The site on UPF0301 protein H0U22_07275, from Geodermatophilaceae, poses a problem of mixed chemistry. Nonpolar side chains on its strands, helices and loops lie close to acidic ones, so a binder has to cover greasy surface while accommodating charged groups that are costly to strip of water.

Target sequence: MSPSPTPDRDRQPSTAHLGWAPGAGQDIVAGGLLIAMPVLADPNFSHTVIFVLEHSSDGTVGVVLNRPSEVSLEHVLPTWAPLATGSEFFHVGGPCQTDAALCLARGPLLDARAGIDGGRAELSALGLKPTGPGVFLADLDVEPVPSAQLISDIRVFAGYAGWSAGQLDAEIAEGAWVCLPSLPEDVFTISPATLWRTVLARQRGPLGILRSAPEDPALN

Starting nanobody (VHH): EVQLVESGGGVVQPGGSLRLSCAASGFTFSDYVMYWYRQAAGIERELIAAISTGGAAVYVDSVKGRFTISRDNSENTMYLQMNSLRAEDTGLYYCARRLGDSVFSYLYGNRIWGQGTLVTVSS

All structures and binding changes described here come from calculation, with no experimental observation behind them. Numbering is sequential along each chain rather than by an antibody scheme. Each candidate is built on and compared with the current lead, initially the starting nanobody.

## Candidate 1

The mutation is Phe104 to Leu in CDR3, the binder's third variable loop, where the ring rests against target Val61 and Tyr160. Computed binding goes up sharply, and this becomes the current lead. Leucine keeps both partners, although neighbouring Val103 loses some packing and binder Arg98 loses its hydrogen bond to target Ser124. A smaller, branched side chain may fit better, but the contacts alone do not explain the gain.

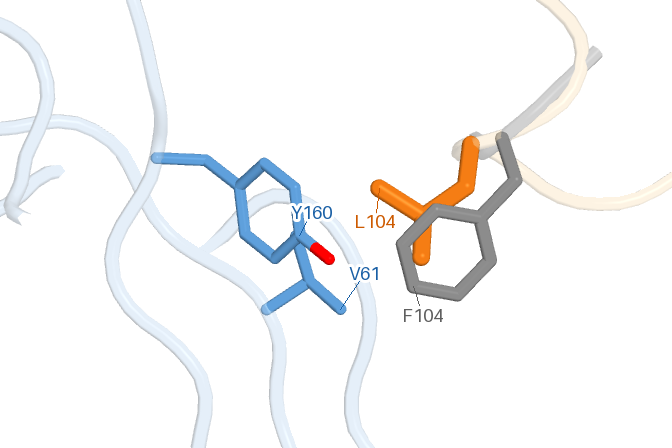
Phe104 to Leu beside target Val61 and Tyr160, with the old side chain gray, the new one orange and target residues blue. In every panel, a dashed line is a polar contact in that particular model; only those that persist from model to model count as bonds in the text.

## Candidate 2

Leu107 to His and Tyr108 to Asn both alter CDR3. The leucine touches target Ala100, Leu102 and Tyr160; the tyrosine touches target Leu77, Ala101, Leu140 and Asp141, with a backbone hydrogen bond to Ala101. The calculation strongly disfavors the pair. No reliable bound structure emerges, plausibly because polar replacements cover this largely nonpolar surface poorly.

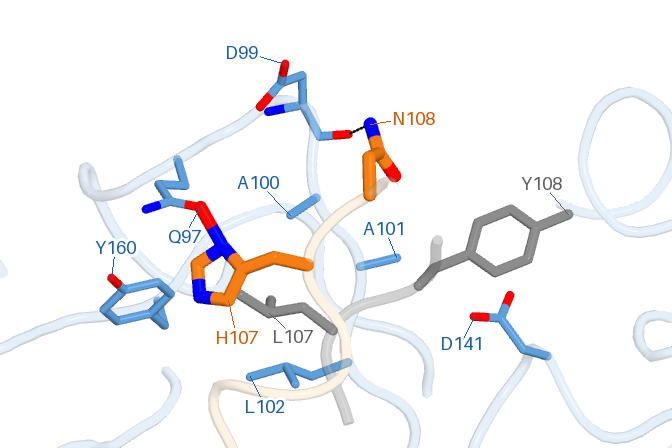
Leu107 to His and Tyr108 to Asn near target Ala101, Leu102, Asp141 and Tyr160.

## Candidate 3

Arg98 to Gly accompanies Tyr108 to Ile in CDR3. The arginine only grazes target Asp139, while the tyrosine lies against the target's Leu77 and Leu140 patch. This candidate is far inferior by the score. Its placement on the target is uncertain; losing the ring or loosening the loop with glycine could be responsible.

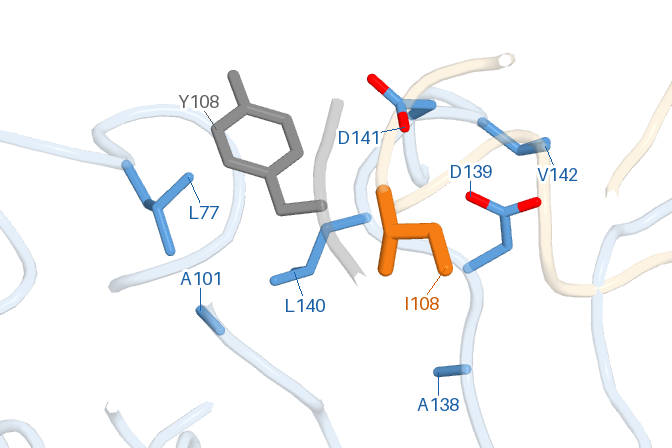
Tyr108 to Ile, overlaid on the earlier pose, near target Leu77, Ala101 and Leu140.

## Candidate 4

Ala50 to Gln changes a CDR2 contact with target Ala125, and Tyr108 to Met replaces the ring beside target Leu77. Computed binding goes down. Gln50 hydrogen-bonds to the Ala125 backbone. Met108 keeps the backbone bond to target Ala101 and touches Leu140, but leaves Leu77 and Asp141. A slim chain may not match the ring's coverage, though either mutation could carry the cost.

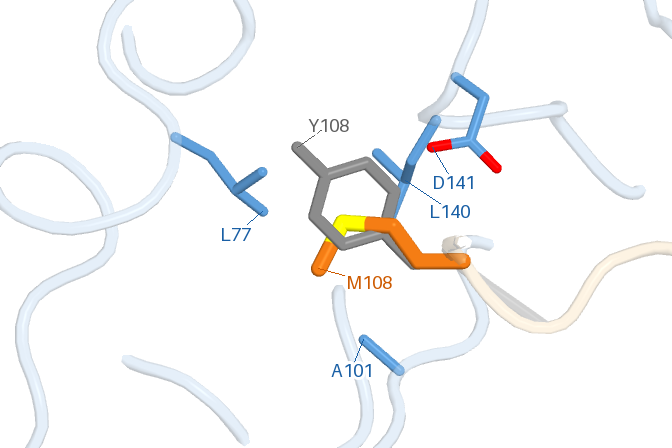
Tyr108 to Met with target Leu77, Ala101, Leu140 and Asp141.

## Candidate 5

Gly109 to Lys adds a side chain where the CDR3 backbone hydrogen-bonds to target Asp141. It is heavily disfavored by the calculation. The bond survives, so the contacts offer no explanation; the loop may need glycine's small size or backbone freedom.

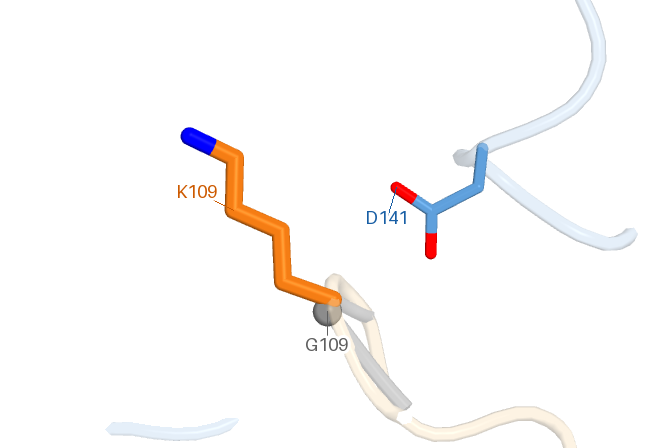
Gly109 to Lys beside target Asp141.

## Candidate 6

In the binder's CDR2, Gly54 to Glu joins Tyr59 to Trp. The glycine has no consistent partner, and the tyrosine just brushes target Pro146. The result is superior by the score, and both mutations enter the current lead. Binder Glu54 now lies against target Ala121, while Trp59 remains marginal. The added packing may help, but the two effects are not separated.

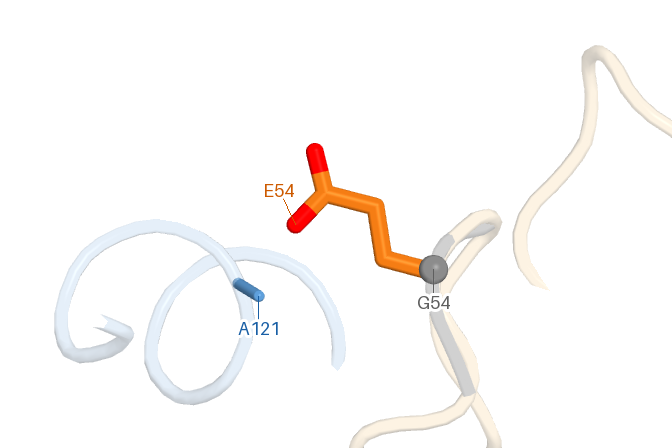
Binder Gly54 to Glu beside target Ala121.

## Candidate 7

Ser52 to Lys and Ala56 to Val enlarge two CDR2 residues that touch target Ala121. Computed binding drops steeply. The complex cannot be placed with confidence, perhaps because one or both side chains crowd the target helix.

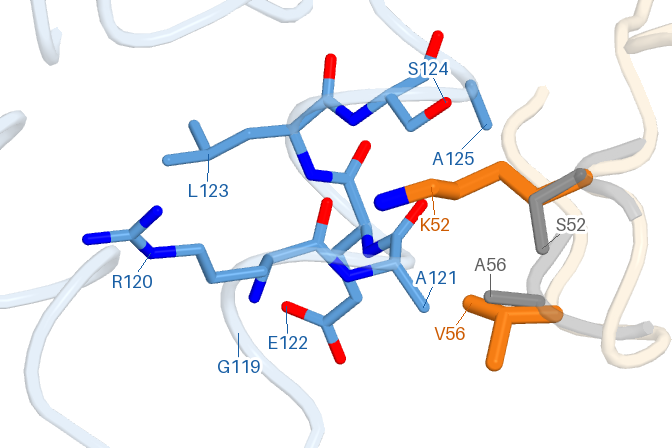
Ser52 to Lys and Ala56 to Val, overlaid on the earlier pose, near target Ala121, Glu122 and Ala125.

## Candidate 8

Val33 to His alters a CDR1 contact with target Ser124. Arg111 to Met replaces a CDR3 residue that salt-bridges target Asp139 and leans on Asp141. The calculation disfavors this candidate. Both replacements keep their packing, but the salt bridge is gone, a likely cost beside an acidic loop.

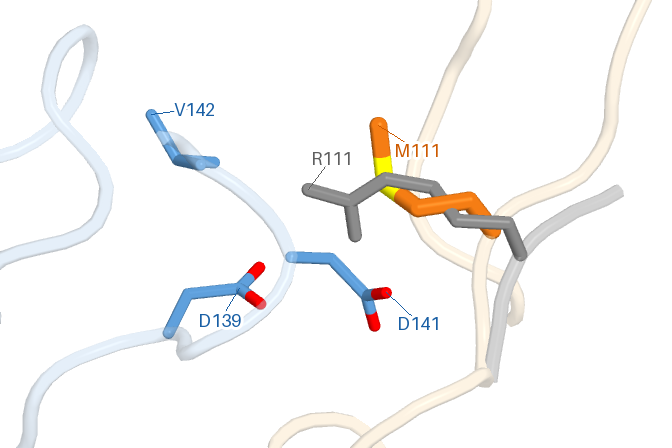
Arg111 to Met with target Asp139, Asp141 and Val142.

## Candidate 9

Ala56 to Val, beside target Ala121, is paired with Leu99 to Lys, at a CDR3 position without a stable contact. Computed binding goes up, and the current lead takes both. Val56 reaches target Glu122 as well as Ala121. Lys99 finds no steady partner, though its charge may suit the acidic surroundings. Valine's acceptance here suggests that Lys52 is the main difficulty in candidate 7.

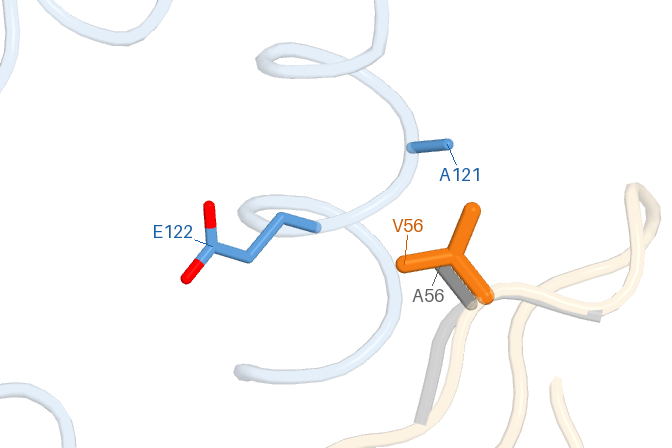
Ala56 to Val beside target Ala121 and Glu122.

## Candidate 10

Trp59 to Tyr reverts the CDR2 residue skimming target Pro146, while Leu107 to Phe enlarges the one against target Ala100, Leu102 and Tyr160. By the score, the pair is inferior. Tyr59 stays peripheral, and Phe107 adds target Ala101 to its contacts, so touching more residues apparently need not mean fitting better.

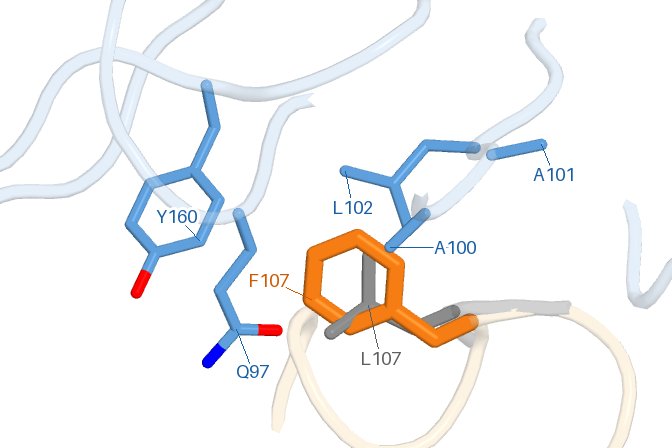
Leu107 to Phe among target Ala100, Ala101, Leu102 and Tyr160.

## Candidate 11

The binder receives Ser52 to Asn, against target Ala121, and Ser102 to Ile, where CDR3 grazes target Glu54. Computed binding falls a long way. Asn52 hydrogen-bonds to the Ala121 backbone and touches target Ala125, but binder Val33, Ala50 and Glu54 lose their helix contacts. Ile102 scarcely reaches target Lys129. Extra bulk at position 52 may push its neighbours off the helix, though it is not tested alone.

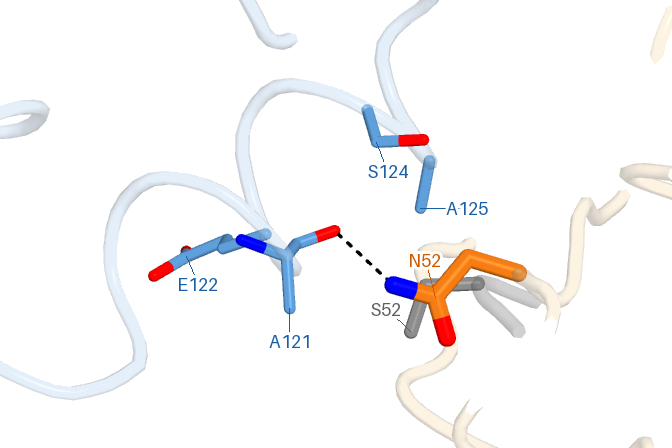
Ser52 to Asn with target Ala121, Glu122, Ser124 and Ala125.

## Candidate 12

Arg111 to Gln, on its own, changes a salt-bridge partner of target Asp139. The calculation strongly disfavors it. Glutamine still rests on target Asp141 but cannot form the ion pair, which suggests that positive charge matters here.

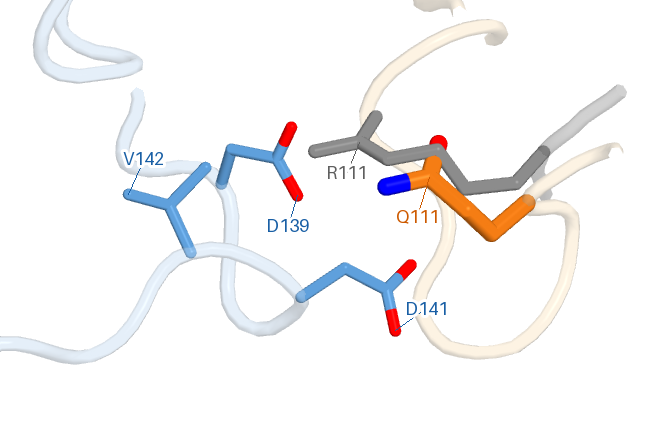
Arg111 to Gln near target Asp139 and Asp141.

## Candidate 13

Arg98 to Glu reverses a CDR3 charge that, in the current lead, also pairs with target Asp139. Computed binding declines. Glu98 hydrogen-bonds to target Ser124, and binder Lys99 forms salt bridges with target Asp139 and Asp141, perhaps compensating in part.

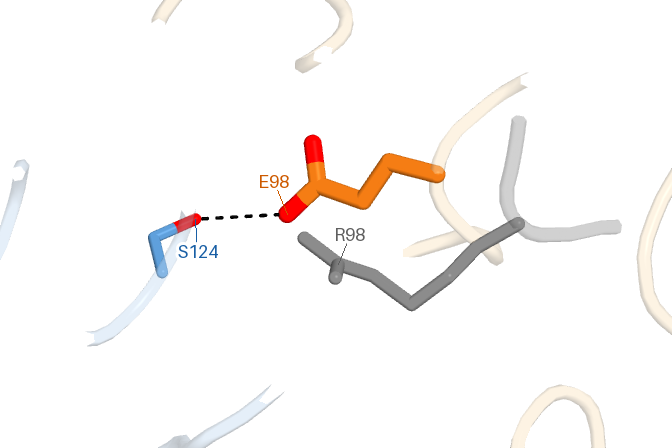
Arg98 to Glu beside target Ser124, with the old binder overlaid on the new pose.

## Candidate 14

Val33 to His and Arg111 to His change the binder's contacts with target Ser124 and Asp139, respectively. This combination is much inferior by the score. Each histidine hydrogen-bonds to that partner, while binder Ser52 and Glu54 leave target Ala121. A mostly neutral histidine is probably a poor substitute for arginine's charge.

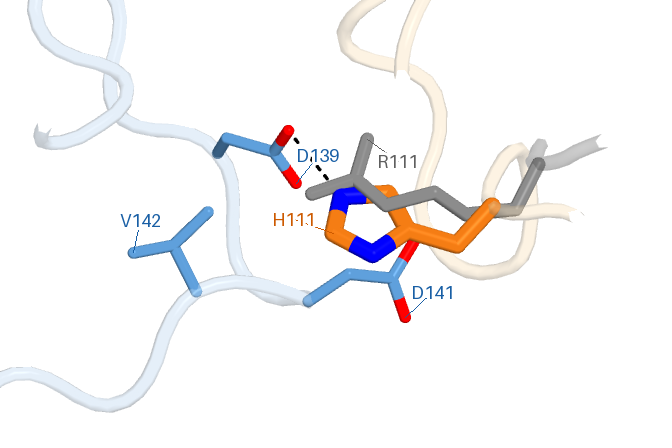
Arg111 to His near target Asp139 and Asp141.

## Candidate 15

Leu107 to Phe now comes alone, at the contact with target Ala100, Leu102 and Tyr160. Computed binding goes down. The ring again adds target Ala101, while binder Tyr106 loses target Ala138. Leucine's shape seems to suit this spot better, which could also account for candidate 10.

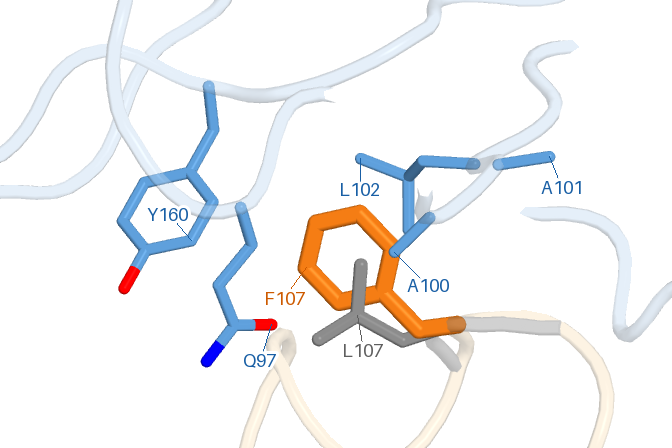
Leu107 to Phe near target Ala100, Ala101, Leu102 and Tyr160.

## Candidate 16

Tyr35 to Gly removes the CDR1 ring lying on target Val142. The calculation disfavors this by a wide margin. Glycine makes no lasting contact; in the binder's framework, Leu47 leaves Val142 and Tyr37 loses its hydrogen bond to the target Asp141 backbone. The ring likely supports this whole cluster.

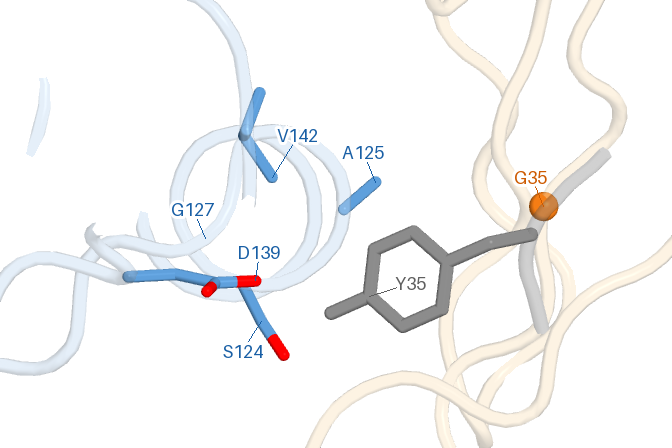
Tyr35 to Gly near target Ala125, Asp139 and Val142.

## Candidate 17

Tyr35 to Arg, beside target Val142, comes with Val103 to Thr, where CDR3 meets target Leu53, Glu54, Val61 and Leu137. Computed binding goes down sharply. Arg35 salt-bridges target Asp139, and Thr103 hydrogen-bonds to target Glu54 and the Leu53 backbone. However, these positions give up Val142 and Val61, and binder Tyr37 again loses its bond. The new polar contacts apparently do not repay the lost packing.

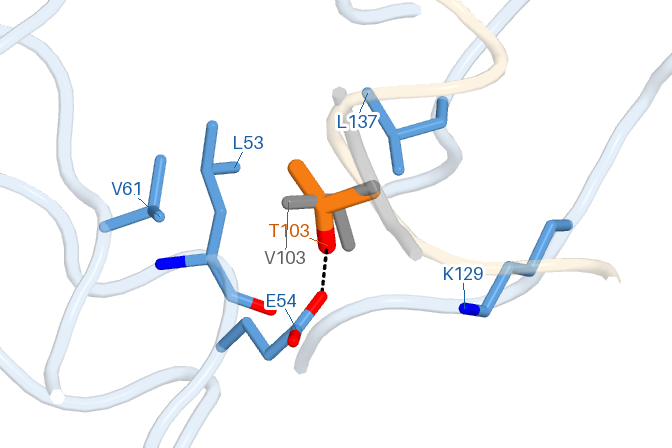
Val103 to Thr among target Leu53, Glu54, Val61 and Leu137.

## What the target asks of a binder

Candidate 9 is the best overall, far superior to the start by the score and with a confidently predicted interface. It carries Gly54 to Glu, Ala56 to Val, Tyr59 to Trp, Leu99 to Lys and Phe104 to Leu.

Final sequence: EVQLVESGGGVVQPGGSLRLSCAASGFTFSDYVMYWYRQAAGIERELIAAISTEGVAVWVDSVKGRFTISRDNSENTMYLQMNSLRAEDTGLYYCARRKGDSVLSYLYGNRIWGQGTLVTVSS

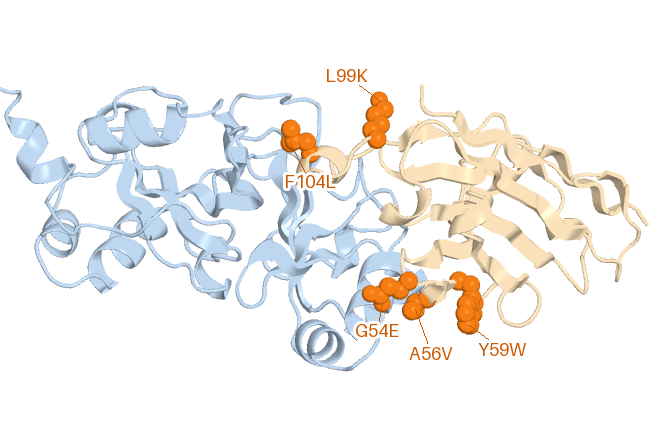
The final complex, target pale blue and binder pale orange, with side chains that differ from the start as orange spheres.

The predictions favor a largely nonpolar CDR3 face over the target's strands and nearby loops: Val103, leucine rather than phenylalanine at 104 and 107, and tyrosine at 108. The evidence for 103 and 108 comes only from paired mutations, and binder Tyr106 packs broadly but is never varied.

Along the target loop from Asp139 to Val142, they favor binder arginines at 111 and 98, glycine at 109 and tyrosine at 35. Against the target helix, they appear to favor a small residue at binder position 52, with room for Glu54 and Val56.

They disfavor removing the positive charges facing target Asp139, adding bulk at binder 109 and probably 52, and exchanging nonpolar packing for polar groups, even when new hydrogen bonds form.